Designing a minibinder for a Flavobacteriaceae four-helix bundle

The target is a four-helix bundle protein from Flavobacteriaceae, or possibly one domain of it.

Target sequence: MERNALNSLGIYRKSLALRDLSEAVAYYFSHNRDILSLNNYCSFRDDVSQSLLTDAMLITKEIEHAVLSNSHPVRMKSLAFINIMTRNILAYCNGLERDGVKEKEYLNLLRKEIKTFRTSFKKWRKSFKNGNG

The site is a helical surface with nonpolar and aromatic side chains, including Phe44, Val48, Phe81, Ile84 and Tyr92, and charged ones, including Glu62, Lys77, Arg87, Arg118, Lys122 and Arg125. The binder has 68 residues, with a long loop between the first two of its three helices.

Starting binder: MDYRELLFYLPPGWELPEEDDEDEEEKEEIKIFKKFQKEAEKADKSEIPELVKKLNEDFDEFYEALAQ

Modelled complex:
């Protein structure tokens, strides 16, 4: 698969936008800690921020894997992981909000981006079920 | 290393948000993932790679059966 063909795919472009926003949000909540507190380890928000960025990057990779696969079961498995990872990101937003982060508007931007992505993703997933692989 | 061995793990006690228009395959996907999540919550971190491998195998079995 040529890189140009992948970059022309609408769902792939949306996944890059989702990843860029997720990265900005993840770094923002990581940077809200007191950096001057040496050896201070806030594992909860750090862990959630790392998971957020990791899942967003994996979504992009799973799209690539689904596009390049010649096997229908393998493609459907990649779509299952995308479904799960996008729902995980919503769970991370809910968890950060429950933990008391101040910048809820950034979480709401991410929620909106995820909903937009999932609308396109469901249409794209349906195309594989109809045999348009 | 397969990047799918990276963490699909939710923190303990967190739930996946409900989705309004799940079809039957999506419902089964979530059921398979929730089984993994319950096991991962009890597991030591050193056990997580094996649980991820089992998750992949459960998905492989499910979609292979559908493709028949």
């Amino acid at each position: 698969m040529e890189r140009n063909a992948l970059n022309s795919l609408g769902i792939y472009r949306k996944s890059l936008a989702l990843r860029d926003l997720s990265e900005a949000v993840a770094y923002y909540f990581s940077h809200n800690r007191d950096i001057l507190s040496l050896n201070n380890y806030c594992s909860f928000r750090d862990d959630v921020s790392q998971s957020l960025l990791t899942d967003a990057m994996l979504i992009t990779k799973e799209i690539e894997h689904a596009v390049l696969s010649n096997s229908h079961p393998v493609r459907m498995k990649s779509l299952a992981f995308i479904n799960i990872m996008t729902r995980n990101i919503l769970a991370y937003c809910n968890g950060l909000e429950r933990d008391g982060v101040k910048e809820k508007e950034y979480l709401n931007l991410l929620r909106k981006e995820i909903k937009t992505f999932r609308t396109s993703f469901k249409k794209w997933r349906k195309s594989f079920k109809n045999g348009n692989g | 290393m397969d990047y799918r061995e990276l963490l699909f793990y939710l923190p303990p006690g967190w739930e996946l948000p409900e989705e309004d228009d799940e079809d039957e395959e999506e419902k089964e996907e979530i059921k398979i993932f929730k089984k993994f999540q319950k096991e991962a919550e009890k597991a030591d971190k050193s056990e997580i790679p094996e649980l991820v491998k089992k998750l992949n195998e459960d998905f492989d079995e499910f979609y292979e059966a559908l493709a028949q």

All structures and binding outcomes here are computed, and none has been measured. Each mutant is made from the best design so far and compared with it.

Problem: The binder's loop residue Phe8 rests on the target's Phe81, and its Asp21 forms a salt bridge with the target's Lys122. If you don't mind my asking, does Phe8Tyr + Asp21Gln reduce the predicted hold on the target?

Solution: No, the predicted hold is about the same, and the starting design stays. Neither new residue keeps a steady contact, but the binder's Glu26 gains bonds to the target's Asn83 and Arg125, which may compensate.

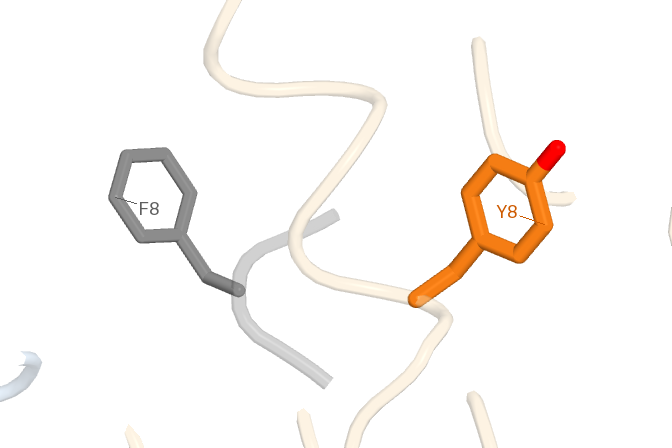
Phe8Tyr, with the old binder overlaid on the new pose and no target residue near enough to draw; close-ups show old side chains in gray, new ones in orange and target residues in blue. Here and below, any dashes link polar atoms that lie close in one sampled model; a bond that most other predictions lack is treated as absent in the text.

Problem: In the binder's loop, Leu10 lies against the target's Asn88, Ala91 and Tyr92, while Glu22 pairs with the target's Arg87. Suppose someone swaps in Leu10Ala + Glu22Gln. Would that be an upgrade for predicted binding?

Solution: No, more of a wash, and it is not kept. The small Ala10 loses touch with the target, while Gln22 hydrogen-bonds to Arg87. A neutral polar partner apparently serves this arginine adequately.

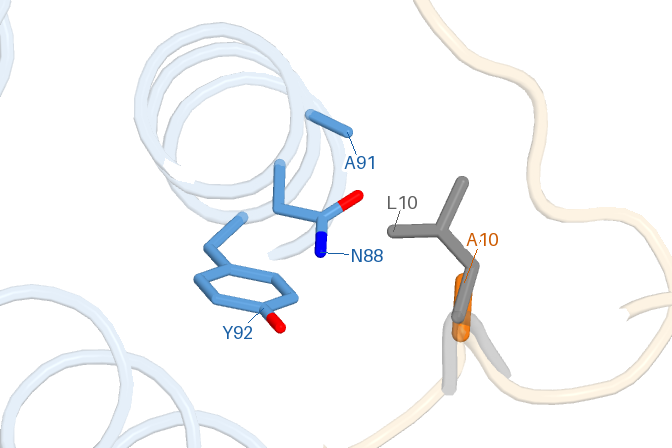
Leu10Ala beside the target's Asn88, Ala91 and Tyr92.

Problem: The binder's loop residue Glu19 touches the target's Arg87 and forms salt bridges with Arg118 and Lys122. Nearby, the binder's Glu22 pairs with Arg87. Say whether Glu19Lys + Glu22Lys raises predicted binding.

Solution: It doesn't; it lowers it, and the pair is dropped. Neither lysine finds a steady partner. This positive stretch of the target probably repels them, though their separate effects are unknown.

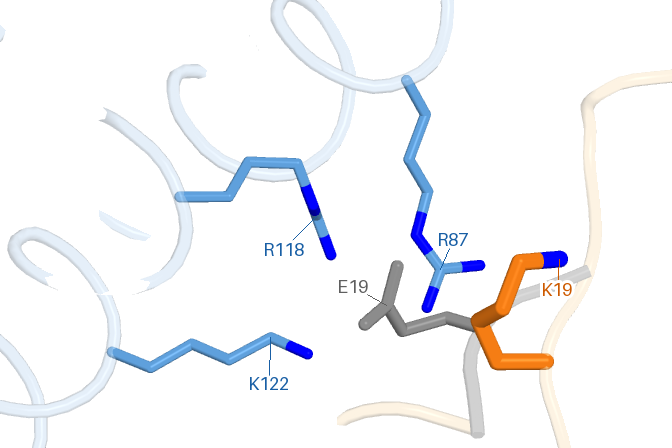
Glu19Lys with the target's Arg87, Arg118 and Lys122.

Problem: Take the binder's Glu22 alone, with its salt bridge to the target's Arg87. Does Glu22Arg confer improved recognition in the model?

Solution: No, modelled recognition worsens, and Glu22 stays. Arg22 sits close to Arg87, positive against positive. The binder's Glu19 takes over the bridge, but its Glu29 loses one to the target's Arg125. Since glutamine was tolerated here, repulsion is a likelier cause than the mere absence of an acid.

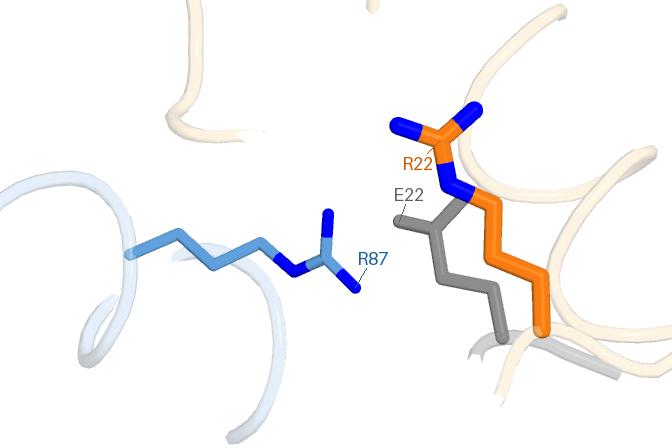
Glu22Arg next to the target's Arg87.

Problem: The binder's Phe8 touches the target's Phe81, and its loop residue Trp14 covers the target's Phe44, Val48, Ala91, Tyr92 and Gly95. Is predicted binding diminished in the Phe8Lys + Trp14Met variant?

Solution: No, it is predicted to be essentially undiminished, and the starting design remains. Lys8 rests on the target's Ser51, Met14 retains only Phe44, and the binder's Tyr3 gains a hydrogen bond to the target's Glu62. The contacts do not clearly explain why so much lost packing costs so little.

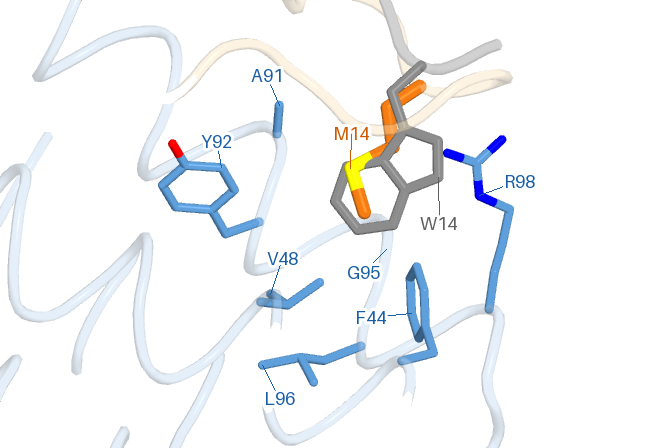
Trp14Met amid target residues including Phe44, Val48, Tyr92 and Gly95.

Problem: Arg4, in the binder's first helix, pairs with the target's Glu62, hydrogen-bonds to His65, touches Phe81 and lies near the like-charged Lys77. The binder's Glu19 meets the target's Arg87, Arg118 and Lys122. May I ask whether Arg4Glu + Glu19Thr reduces the computed hold?

Solution: No, the computed hold hardly changes, and neither change is kept. Glu4 has no steady contact, and Thr19 leans on Arg87 and Arg118. The binder's Asp21 and Asp23 gain bridges to Arg118 and Lys122 respectively, so the loop's acids seem able to cover for one another.

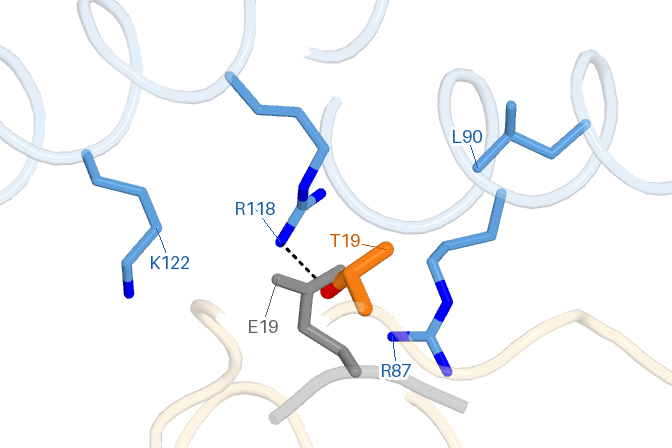
Glu19Thr with the target's Arg87, Leu90, Arg118 and Lys122.

Problem: Return to the binder's Arg4, among the target's Glu62, His65, Lys77 and Phe81. Suppose someone swaps in Arg4Glu alone. Is that a predicted upgrade?

Solution: No, it is roughly a wash, so Arg4 stays. Glu4 again finds no lasting partner, while the binder's Tyr3 settles against Phe81. Perhaps the arginine's attraction to Glu62 is partly cancelled by its nearness to Lys77.

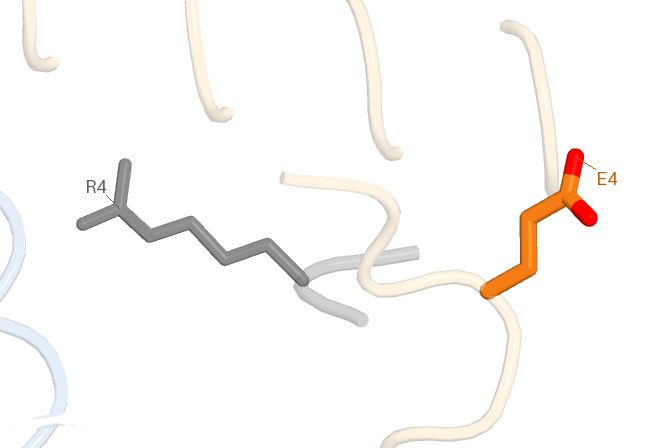
Arg4Glu, with the old binder overlaid on the new pose and no target residue near enough to draw.

Problem: Tyr3, in the binder's first helix, lies against the target's Leu58 and Lys61. Say whether Tyr3Phe raises computed binding.

Solution: It doesn't; computed binding is flat, and Tyr3 stays. Phe3 keeps the contact with Leu58 but not Lys61, suggesting that the hydroxyl adds little.

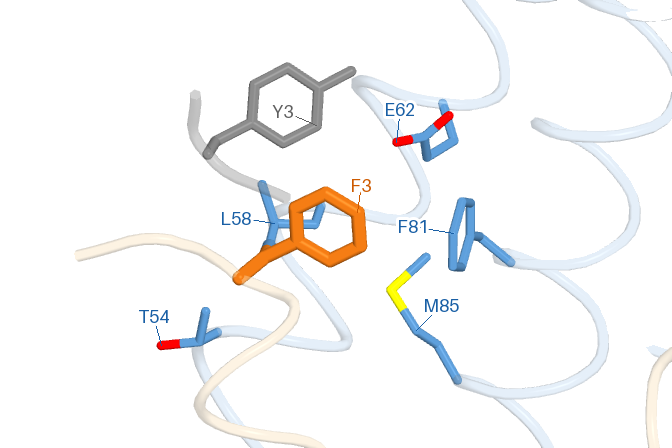
Tyr3Phe, with the old binder overlaid on the new pose, near the target's Thr54, Leu58, Glu62, Phe81 and Met85.

Problem: The binder's Trp14 spans the target's patch around Phe44 and Tyr92, and Glu26, in the binder's second helix, touches the target's Arg125. Does Trp14Tyr + Glu26Gln confer improved predicted recognition?

Solution: No; predicted recognition is practically unaffected, and the pair is set aside. Tyr14 reaches the same residues as tryptophan, and Gln26 still touches Arg125. Another broad aromatic ring seems able to cover this patch.

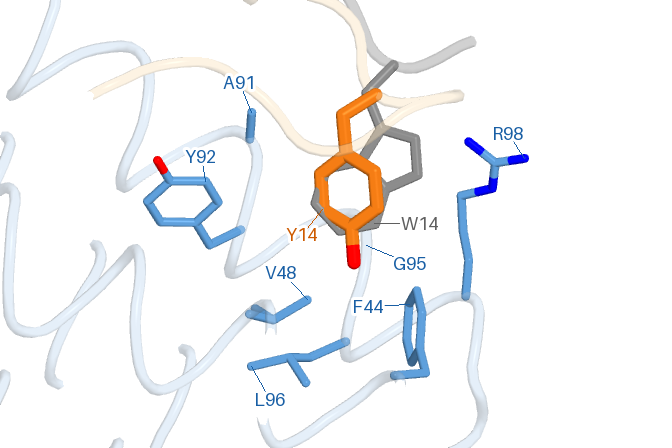
Trp14Tyr amid target residues including Phe44, Val48, Ala91 and Tyr92.

Problem: Leu6, in the binder's first helix, rests on the target's Thr54. Is modelled binding diminished in the Leu6Ile variant?

Solution: No, it stays about level in the model, and Leu6 remains. Ile6 only grazes the target's Asp55, so this position probably bears little of the load.

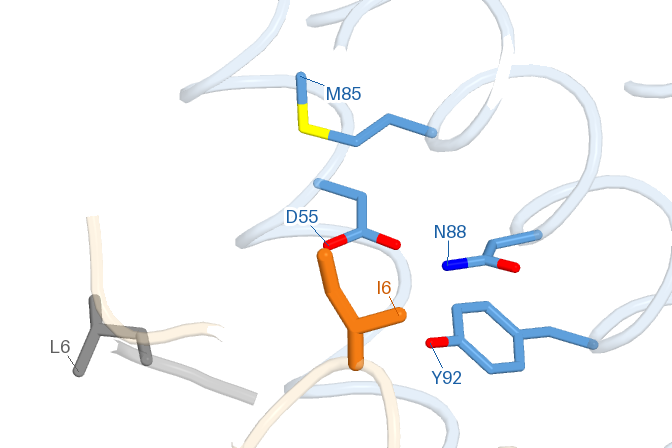
Leu6Ile, with the old binder overlaid on the new pose, near the target's Asp55, Met85, Asn88 and Tyr92.

Problem: Ala67, just past the binder's third helix, touches the target's Pro73. I hope you don't mind my asking, but does Ala67Glu reduce the predicted hold?

Solution: No, the predicted hold becomes firmer, and this mutant is now the best design so far. Glu67 still lies against Pro73 and forms no salt bridge. Elsewhere, the binder's Glu19 gains packing on the target's Arg118, and its Tyr63 leaves the target's Ala80. Extra negative charge may suit this largely positive site, but the contacts offer no clear explanation.

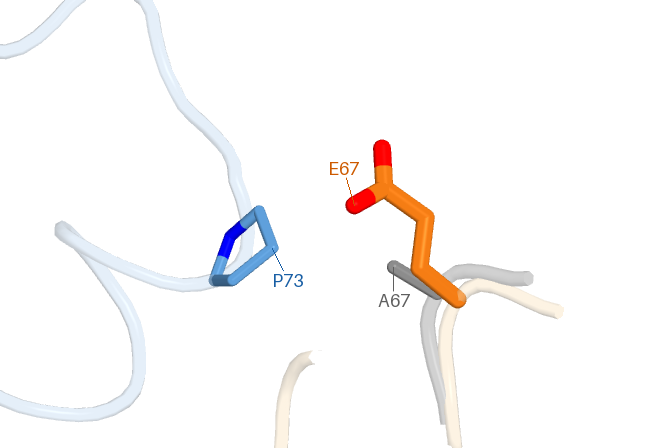
Ala67Glu beside the target's Pro73.

Problem: In the design carrying Ala67Glu, the backbone of the binder's loop residue Tyr9 hydrogen-bonds to the target's Tyr92, and Glu19 touches and pairs with the target's Arg118. Suppose someone swaps in Tyr9Asn + Glu19Asp. Would the model call that an upgrade?

Solution: No, more of a wash, and it is not carried forward. Asn9 touches the target's Ser51 instead, and the shorter Asp19 bridges both Arg118 and Lys122. The added pairing may be offset by the lost hydrogen bond, or both may matter little.

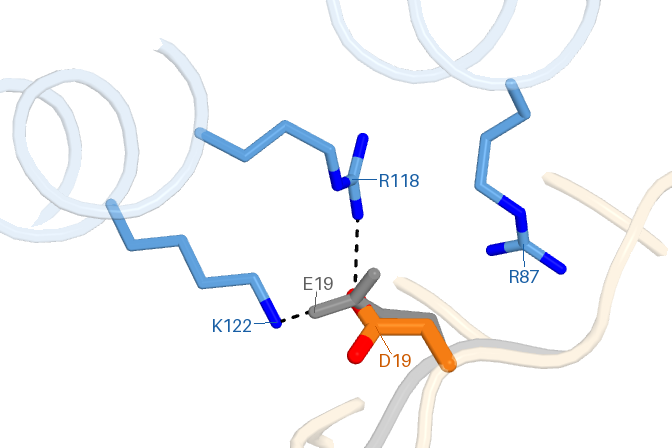
Glu19Asp with the target's Arg87, Arg118 and Lys122.

Problem: The binder's Trp14 now covers the target's Phe44, Val48, Ala91, Tyr92, Gly95 and Arg98. Say whether Trp14Met alone raises predicted binding.

Solution: It doesn't; it lowers it, so Trp14 stays. Met14 keeps much of the patch but loses Ala91 and Arg98, and the binder's third helix loses some packing too. A flexible chain may cover this surface less well than a ring. Yet the same change was tolerated alongside Phe8Lys in the starting design, so its cost appears to depend on context.

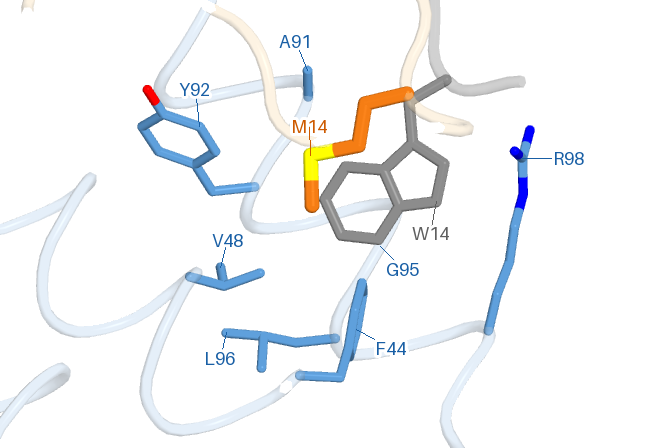
Trp14Met with target residues including Phe44, Ala91, Tyr92 and Arg98.

Problem: The binder's loop residue Asp20 only brushes the target's Lys122. Does Asp20Glu confer improved recognition in the prediction?

Solution: No; predicted recognition is much the same, and Asp20 stays. Glu20 also just brushes Lys122, so the extra length apparently reaches nothing useful.

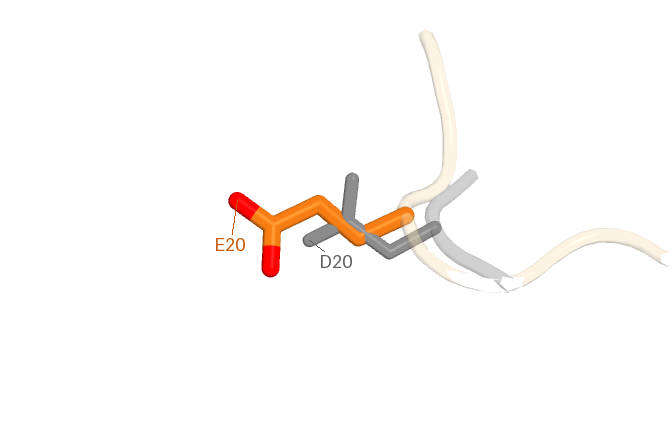
Asp20Glu, with no target residue near enough to draw.

Problem: The binder's Glu19 pairs with the target's Arg118, and Asn56, in the binder's third helix, hydrogen-bonds to the target's Lys77. Is computed binding diminished in the Glu19Asp + Asn56Glu variant?

Solution: No; computed binding is enhanced, and both changes join Ala67Glu in the best design so far. Asp19 bridges Arg118 and Lys122, while Glu56 forms a salt bridge with Lys77 and lies against the target's Phe81. Glutamate plausibly offers both a charge for the lysine and a longer stem for the ring. Glu19Asp brought no gain beside Tyr9Asn, which hints at a role for Asn56Glu, but neither change is tested alone.

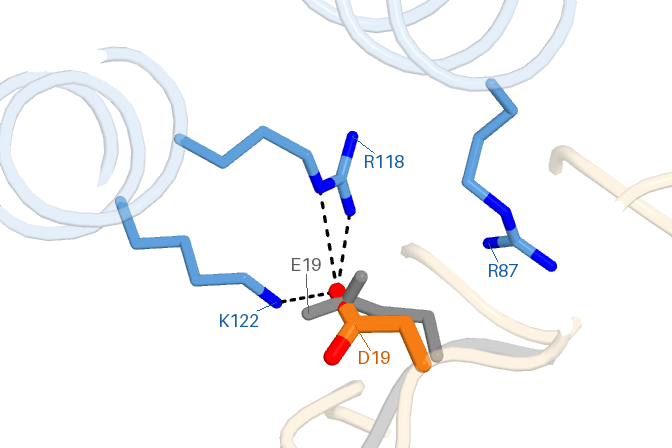
Glu19Asp near the target's Arg87, Arg118 and Lys122.

Problem: In this design's loop, Leu7 sits on the target's Phe81 and Met85, and Leu10 on the target's Ala91 and Tyr92. If I may ask, does Leu7Pro + Leu10Glu reduce the modelled hold?

Solution: Yes, the modelled hold is greatly reduced, and the pair is discarded. Neither new residue keeps a steady contact, and the binder's first helix loses some of its own. Proline may distort the backbone, and glutamate is a poor match for a nonpolar surface. Leu10Ala was tolerated earlier, so losing that leucine is unlikely to be the whole cause.

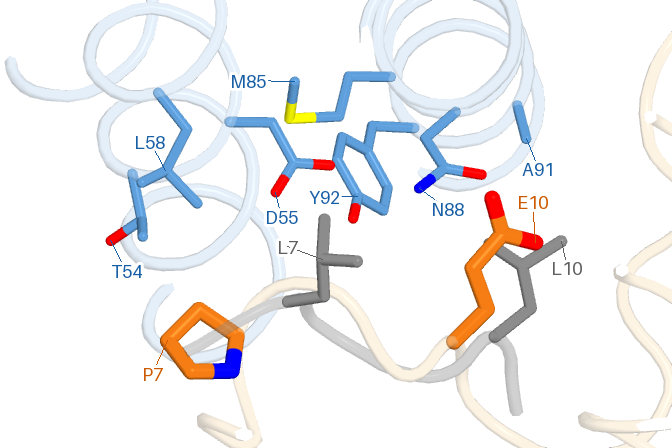
Leu7Pro + Leu10Glu near target residues including Leu58, Met85, Ala91 and Tyr92.

Problem: The binder's Phe8 now touches the target's Ser51 and Tyr92, with a backbone hydrogen bond to the latter. Its loop residue Pro17 rests on the target's Leu90 and Ala91 and makes a backbone hydrogen bond to Arg87. Suppose someone swaps in Phe8Val + Pro17Leu. Is that an upgrade for predicted binding?

Solution: No, a predicted downgrade, and it is not kept. Val8 has no steady contact, and Leu17 retains Arg87 and Leu90 but loses Ala91. The binder's Asp23 and Glu56 also lose salt bridges. Earlier replacements of Phe8 were tolerated, so the loop may miss proline's rigidity, though either change could be responsible.

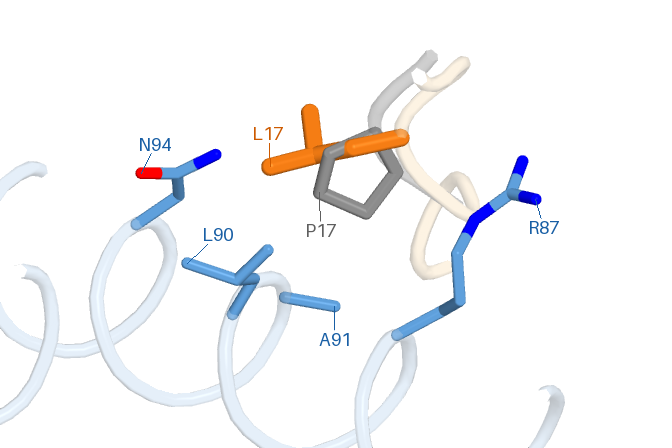
Pro17Leu with the target's Arg87, Leu90, Ala91 and Asn94.

The best design overall carries Glu19Asp + Asn56Glu + Ala67Glu. It is predicted to bind far better than the starting design, with a confidently modelled interface.

Final binder: MDYRELLFYLPPGWELPEDDDEDEEEKEEIKIFKKFQKEAEKADKSEIPELVKKLEEDFDEFYEALEQ

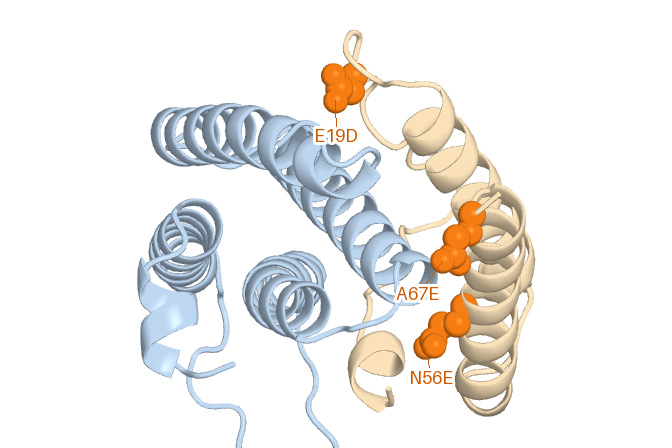
The final complex, with the target in pale blue, the binder in pale orange and the side chains that differ from the start as orange spheres.

For this target, the predictions favor nonpolar packing supported by acidic side chains. Binder position 14 suits an aromatic ring over the target's Phe44, Val48 and Tyr92, while Leu7, Leu10 and Pro17 cover the surface from Phe81 to Tyr92. The binder's Phe33, Phe59 and Tyr63 also line the interface, although they are never varied. Positions 3, 4, 6 and 20 tolerate the changes tried.

The predictions also favor an acidic loop facing the target's Arg87, Arg118 and Lys122, with room for a neutral polar residue at binder position 19 or 22. They favor glutamate at position 67, beside the target's Pro73, and glutamate at 56, facing Lys77, together with aspartate at 19. They argue against positive charge at 22, alone or with 19, against relying on methionine at 14, and against the combinations Leu7Pro + Leu10Glu and Phe8Val + Pro17Leu, which strip packing from the loop.